The target is a sporulation protein from Evtepia gabavorous, and the sequence used here may represent a single domain of it. The site is a mostly helical surface within its N-terminal half, where hydrophobic side chains lie among charged and polar ones.

Target sequence: MKLILQSTLRSLGITEKYAGFSLAVTAISLCFERPSRLRSVTKEVYWETAELHGCNRSDVERNIRTVIHHAWKVNRPGLQALSEYPLLAPPSVSDFLQIMVSHLKKAMLPIQGTNAG

The binder is a 124-residue nanobody, numbered sequentially rather than by an antibody scheme.

Starting design: QVQLVESGGGLVQPGGSLRLSCAASGFTVDLLSMAWFRQAPGKEREGVSWLNGDTDSTTYVDSVKDRFTISRHNANNTVYLQMNMLKPEDTAIYYCAAAGHYRNDLSPETFRYWGQGTQVTVSS

Co-folded model of the target and the binder:
């Protein structure tokens, strides 16, 4: 999962030089593990991501939003290709997390046969 | 609640090998940068090896290059330090540590989470 996630982010221009890269990888991984977290990203995602990375919750949202806007600027067609819906503006952090989780689930369905606990 | 638990230390003869384990809980080991530090008696804690959480690149202090290997095994949520050709100067308490945010810096103040340490003694 993480390799596909990182490769997808890099294809959007979201690379390791952005603080938002590590935060996005963590936030998306948390949502992939338990999709119900998408119902309240501030409570279920930002706080846990912030705790793991030693920053505050607003840093998580701000840095992920920055890399979303960068991806919109440098590879809007790539970002649109991941979305099931037309994107008329850069997606919110919450919407981006949902787009990425949905993409990862589709990309992994034929391969996912492990007995994960 | 993040926990790191080291194991695998012990007494070994010069030239021998040990594999240290760092079992992580409260996060998946591939989400953070992971590192090994060591502290010899009367000395400051120093970085030994570092695994970048974003790039998977590895870094080693010069004194252990080509002898030590850091690795990550996601299936059991564990980071290892394989130590070969051990020398008496490798004697220390070895600590596993984790940090968020990319850091190409082995200094202890950049790492947020620490294990309790495991003793490695290299003596004949």
């Amino acid at each position: 999962m993480k390799l596909i996630l990182q490769s997808t982010l890099r294809s959007l221009g979201i690379t390791e030089k952005y603080a938002g890269f590590s935060l996005a990888v963590t936030a998306i991984s948390l949502c992939f593990e338990r999709p119900s977290r998408l119902r309240s990203v501030t409570k279920e995602v930002y706080w846990e991501t912030a705790e793991l990375h030693g920053c505050n919750r607003s840093d998580v949202e701000r840095n992920i939003r920055t890399v979303i806007h960068h991806a919109w600027k440098v590879n809007r067609p790539g970002l649109q290709a991941l979305s099931e819906y037309p994107l008329l503006a850069p997606p919110s952090v919450s919407d981006f997390l949902q787009i990425m989780v949905s993409h990862l689930k589709k990309a992994m369905l034929p391969i996912q046969g492990t007995n994960a606990g | 609640q993040v926990q790191l638990v080291e194991s695998g230390g012990g007494l070994v003869q010069p030239g021998g090998s040990l594999r240290l384990s760092c079992a992580a809980s409260g996060f998946t080991v591939d989400l953070l940068s992971m590192a090994w530090f060591r502290q010899a008696p009367g000395k400051e804690r120093e970085g030994v090896s570092w695994l970048n959480g974003d790039t998977d690149s590895t870094t080693y202090v010069d004194s252990v290059k080509d002898r030590f290997t850091i690795s990550r095994h996601n299936a059991n949520n564990t980071v290892y330090l394989q130590m070969n050709m051990l020398k008496p100067e490798d004697t220390a308490i070895y600590y596993c540590a984790a940090a968020g945010h990319y850091r190409n810096d082995l200094s202890p103040e950049t790492f947020r989470y620490w294990g309790q340490g495991t003793q490695v003694t290299v003596s004949s």

All structures and changes in binding described here are predictions, and none has been measured. Each step makes one or more substitutions in the parent, the best design up to that point, and is judged against it.

## Step 1: G100P+Y102E

G100P+Y102E, in CDR3, is predicted to be damaging. In the parent, G100 only grazes target L52 and H53, and Y102 grazes target S22. The variant has no reliable pose, so its contacts are unknown. Proline restricts the backbone and glutamate replaces a ring with a charge, but their effects cannot be separated.

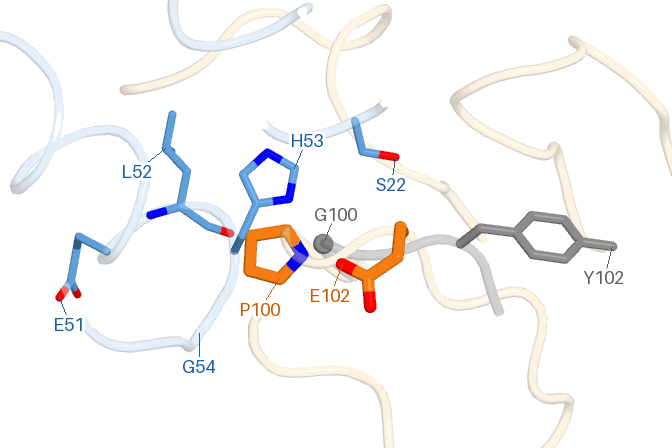
G100P+Y102E overlaid on the parent's pose near target S22, L52 and H53, with old side chains gray, new ones orange and target residues blue. Each close-up shows one of several predicted models, with close polar atoms joined by dashes; a bond that most other predictions lack is treated as absent in the text.

## Step 2: F27W+L32V

The CDR1 pair F27W+L32V is predicted to be damaging. The parent's F27 makes marginal contact with target L52, while its L32 rests against target L52 and H53. With one side chain enlarged and the other shortened, the binder cannot be placed with confidence, and either change could be responsible.

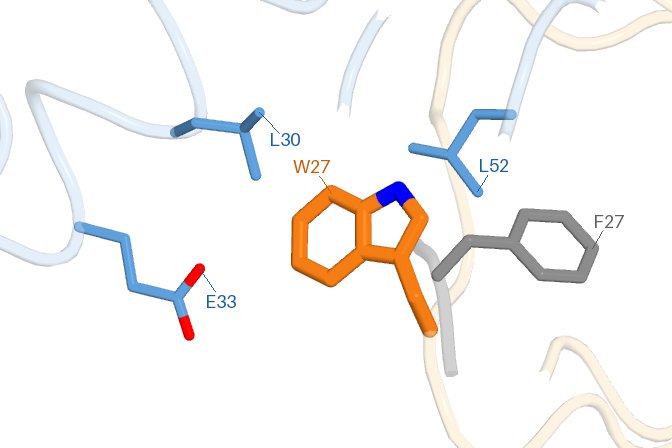
F27W overlaid on the parent's pose, with target L30, E33 and L52.

## Step 3: F27I+G53Q

Combining F27I in CDR1 with G53Q in CDR2 is predicted to be damaging. F27 has little contact to lose, whereas the backbone of binder G53 hydrogen-bonds to target K2. A side chain there might crowd this close approach, although the paired change and an uncertain pose leave that unproven.

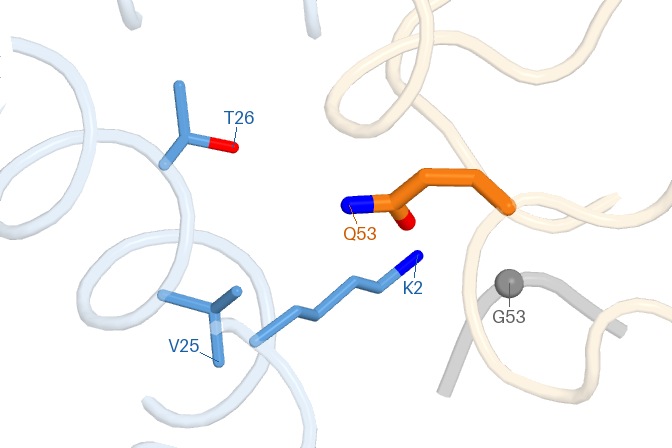
G53Q with target K2, V25 and T26.

## Step 4: L32V

On its own, L32V is predicted to be damaging. Leucine reaches target L52 and H53 in the parent, and the valine variant yields no dependable pose. Valine is also hydrophobic but is shorter and branches nearer the backbone, which suggests that shape matters here.

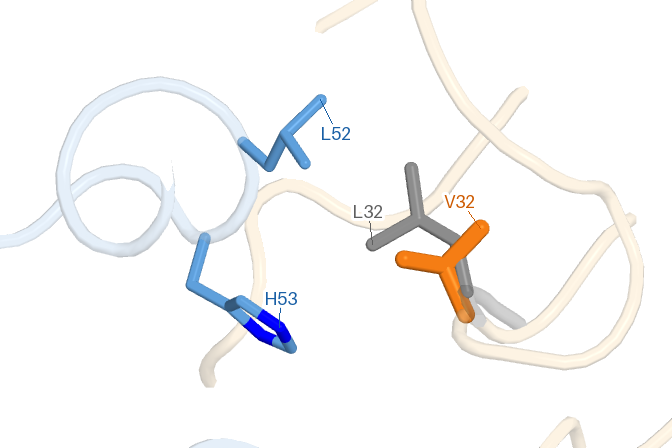
L32V overlaid on the parent's pose, with target L52 and H53.

## Step 5: L31M+H101F

L31M+H101F, spanning CDR1 and CDR3, is predicted to be damaging. The parent's L31 makes a hydrophobic contact with target V25, and its H101 lies at the fringe of target S22 and H53. Both replacements are nonpolar, yet the modelled complex is too uncertain to show which is at fault.

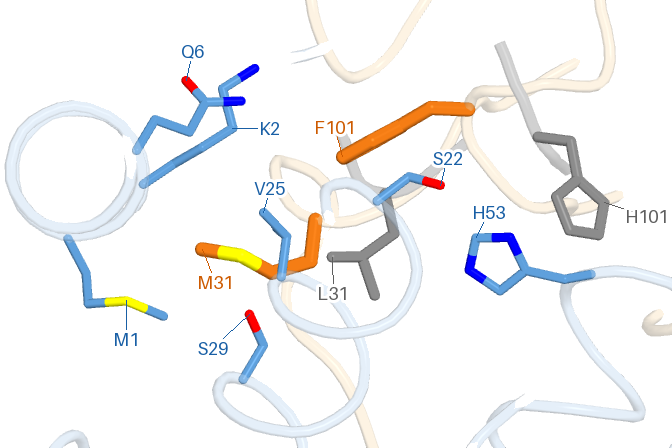
L31M+H101F among target residues including S22, V25 and H53.

## Step 6: H101L

The single substitution H101L is predicted to be damaging. Histidine only brushes target S22 and H53, so the parent's contacts do little to explain why the variant lacks a credible pose. Its polar ring may help to shape CDR3 in a way that leucine cannot.

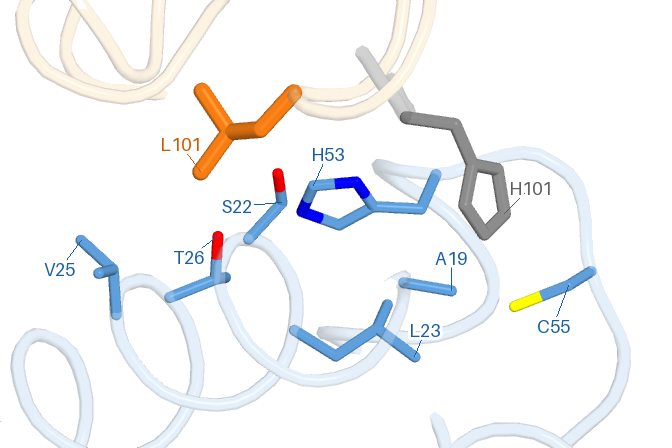
H101L overlaid on the parent's pose near target S22, T26 and H53.

## Step 7: L32F

Enlarging the side chain through L32F is predicted to be damaging. No trustworthy arrangement replaces leucine's packing against target L52 and H53. Since the smaller valine also fares worse, the position appears to need leucine's particular size and shape.

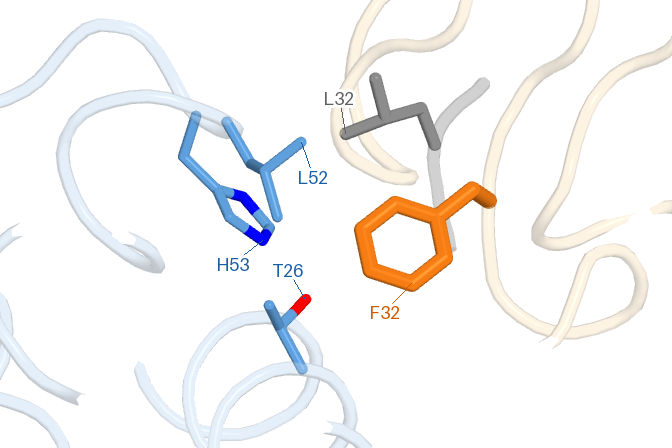
L32F with target T26, L52 and H53.

## Step 8: Y113F

Y113F, in CDR3, is predicted to be advantageous. Tyrosine packs against target L52 and hydrogen-bonds to the backbone of target E51, while phenylalanine keeps only the packing. The hydrogen bond is thus apparently dispensable, though the contacts do not explain the gain. This variant becomes the parent.

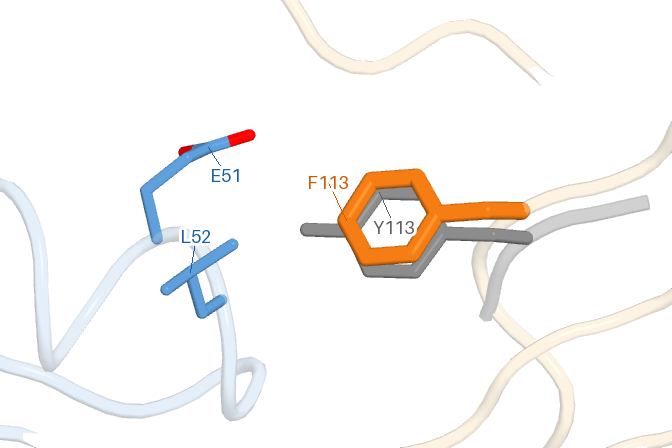
Y113F with target E51 and L52.

## Step 9: R103K+F113K

Introducing two CDR3 lysines, R103K+F113K, is predicted to be advantageous. Binder R103 hydrogen-bonds to the backbone of target G54, whereas K103 has no persistent target contact. K113 retains the packing against target L52 and extends it to E51. Lysine plausibly suits this spot because its hydrocarbon stem can cover leucine while its charge complements nearby glutamates.

The pose also shifts. Binder L31 trades target T26 for K2, and binder D54 gains a hydrogen bond to target Q6 and stops packing against E16, although the two negative charges now lie close. Neither substitution can be credited alone, and both are carried forward.

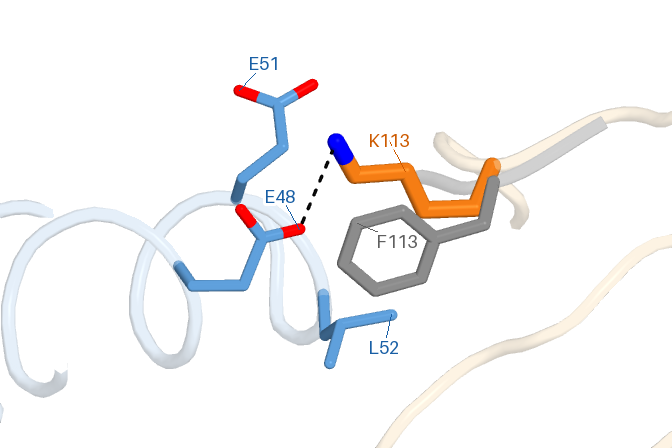
F113K with target E48, E51 and L52, the earlier binder overlaid on the new pose.

## Step 10: F27K+T28N

In CDR1, F27K+T28N is predicted to be severely damaging. In the current parent, F27 lightly contacts target S29, L30 and E33, and T28 lies against target M1. The variant cannot be positioned reliably. Losing the aromatic ring may unsettle the loop, but the asparagine could also contribute.

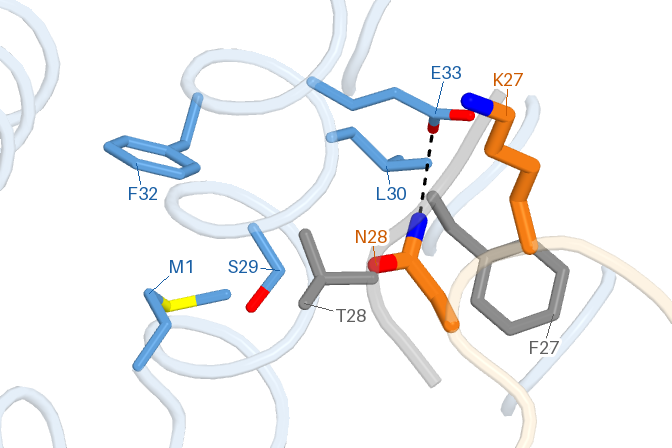
F27K+T28N with target M1, S29, L30, F32 and E33.

## Step 11: D30E

The conservative CDR1 substitution D30E is predicted to be advantageous. Aspartate packs against target K2 and hydrogen-bonds to it through the binder backbone. Glutamate keeps both interactions, adds packing against target M1 and forms a hydrogen bond to the backbone of K2, probably because of its extra methylene.

Nearby, binder T28 gains packing and a hydrogen bond with target S29, and binder L32 gains contact with target T26. E30 is retained in the new parent.

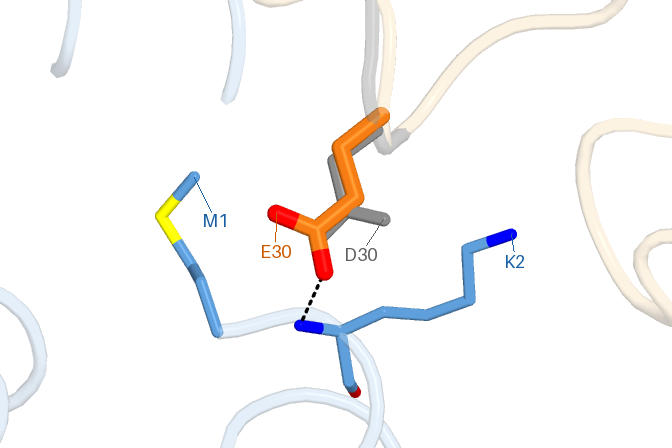
D30E with target M1 and K2.

## Step 12: H101I

H101I is predicted to be strongly damaging. Isoleucine packs against target H53, where histidine only skirts L52 and H53, and binder F27 gains contact with target T26, S29 and L30. However, binder T28 loses its packing on target M1 and its hydrogen bonds with S29. The added hydrophobic contact seems to come at the expense of CDR1's seating, and every nonpolar replacement tried at position 101 belongs to a poorer design.

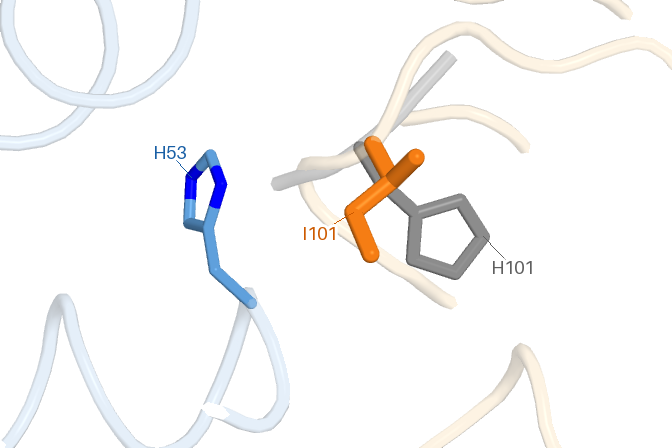
H101I with target H53.

## Step 13: D56G

Removing a CDR2 side chain through D56G is predicted to be highly damaging. Aspartate forms a salt bridge with target K2, which glycine scarcely reaches. Binder T28 also loses a hydrogen bond to the backbone of target S29, and binder L32 loses contact with target T26. The charge pair probably helps to hold the wider interface in place, though glycine's flexibility may add to the loss.

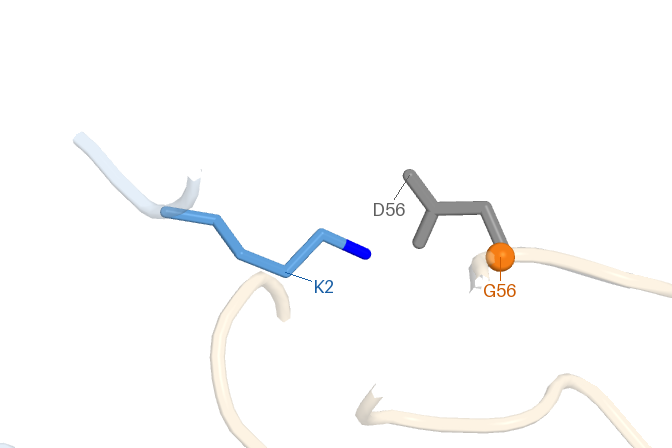
D56G with target K2.

## Step 14: L31R

L31R is predicted to be severely damaging. The parent's leucine nestles among target K2, L5, V25 and S29, and the arginine variant has no convincing pose. A long, positive side chain is probably ill suited to a partly hydrophobic recess bordered by lysine.

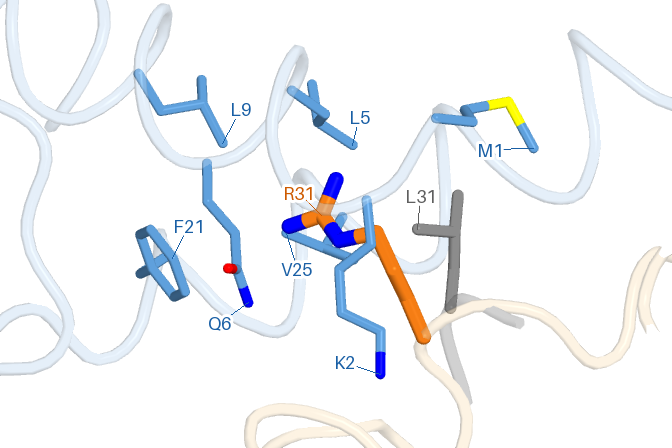
L31R overlaid on the parent's pose near target K2, L5 and V25.

## Step 15: T28R

T28R is predicted to be tolerated, with essentially no change. Arginine keeps threonine's contact with target M1 and the hydrogen bond from its own backbone to S29, but gives up the other S29 contacts. It gains packing against target F32 and E33 and a salt bridge with E33.

Elsewhere, binder D54 gains a salt bridge with target R10, while binder E30 loses its packing on K2 and its bond to that residue's backbone. Gains and losses appear to cancel, and the parent keeps T28.

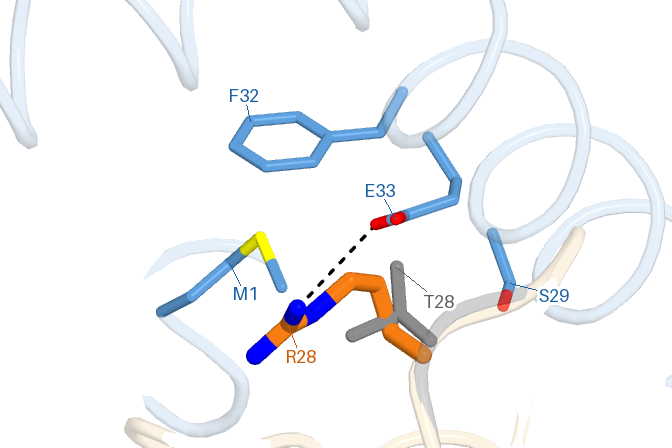
T28R with target M1, S29, F32 and E33.

## What the target asks of a binder

The best design is the parent established in step 11, which carries D30E+R103K+Y113K relative to the start. It is predicted to bind far better than the starting design, and its interface is modelled with confidence.

Final design: QVQLVESGGGLVQPGGSLRLSCAASGFTVELLSMAWFRQAPGKEREGVSWLNGDTDSTTYVDSVKDRFTISRHNANNTVYLQMNMLKPEDTAIYYCAAAGHYKNDLSPETFRKWGQGTQVTVSS

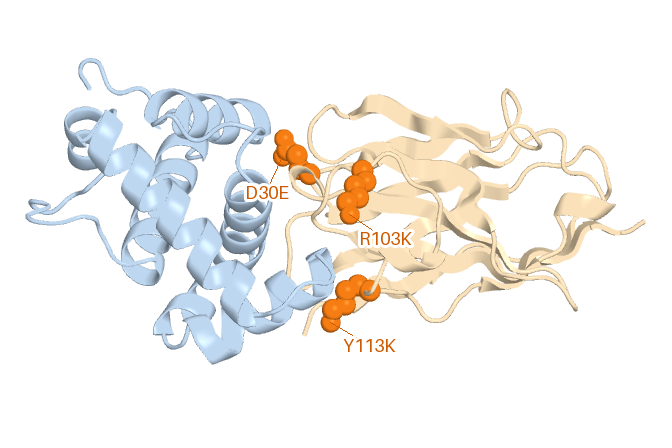
The final complex, with the target pale blue, the binder pale orange and side chains that differ from the start as orange spheres.

The predictions favor a binder that surrounds target K2, with glutamate at position 30, aspartate at 56 and a backbone hydrogen bond from binder G53. Leucine is preferred at binder position 31, against target L5 and V25, and at 32, against target T26 and L52. Position 28 accepts threonine or arginine beside target M1 and S29.

In CDR3, the favored design pairs K103 with K113, which lies against target E51 and L52 and forms a salt bridge with E48 in the final model. Binder G100 makes a backbone hydrogen bond with target L52 and Y102 packs against target F21 and S22, although these two were only tested together.

The predictions argue against arginine at 31, valine or phenylalanine at 32, glycine at 56 and nonpolar replacements for H101. F27 is best kept, with the caveat that it was never changed alone. Added contacts do not appear to help when they cost CDR1 its existing hold on target M1, K2 and S29.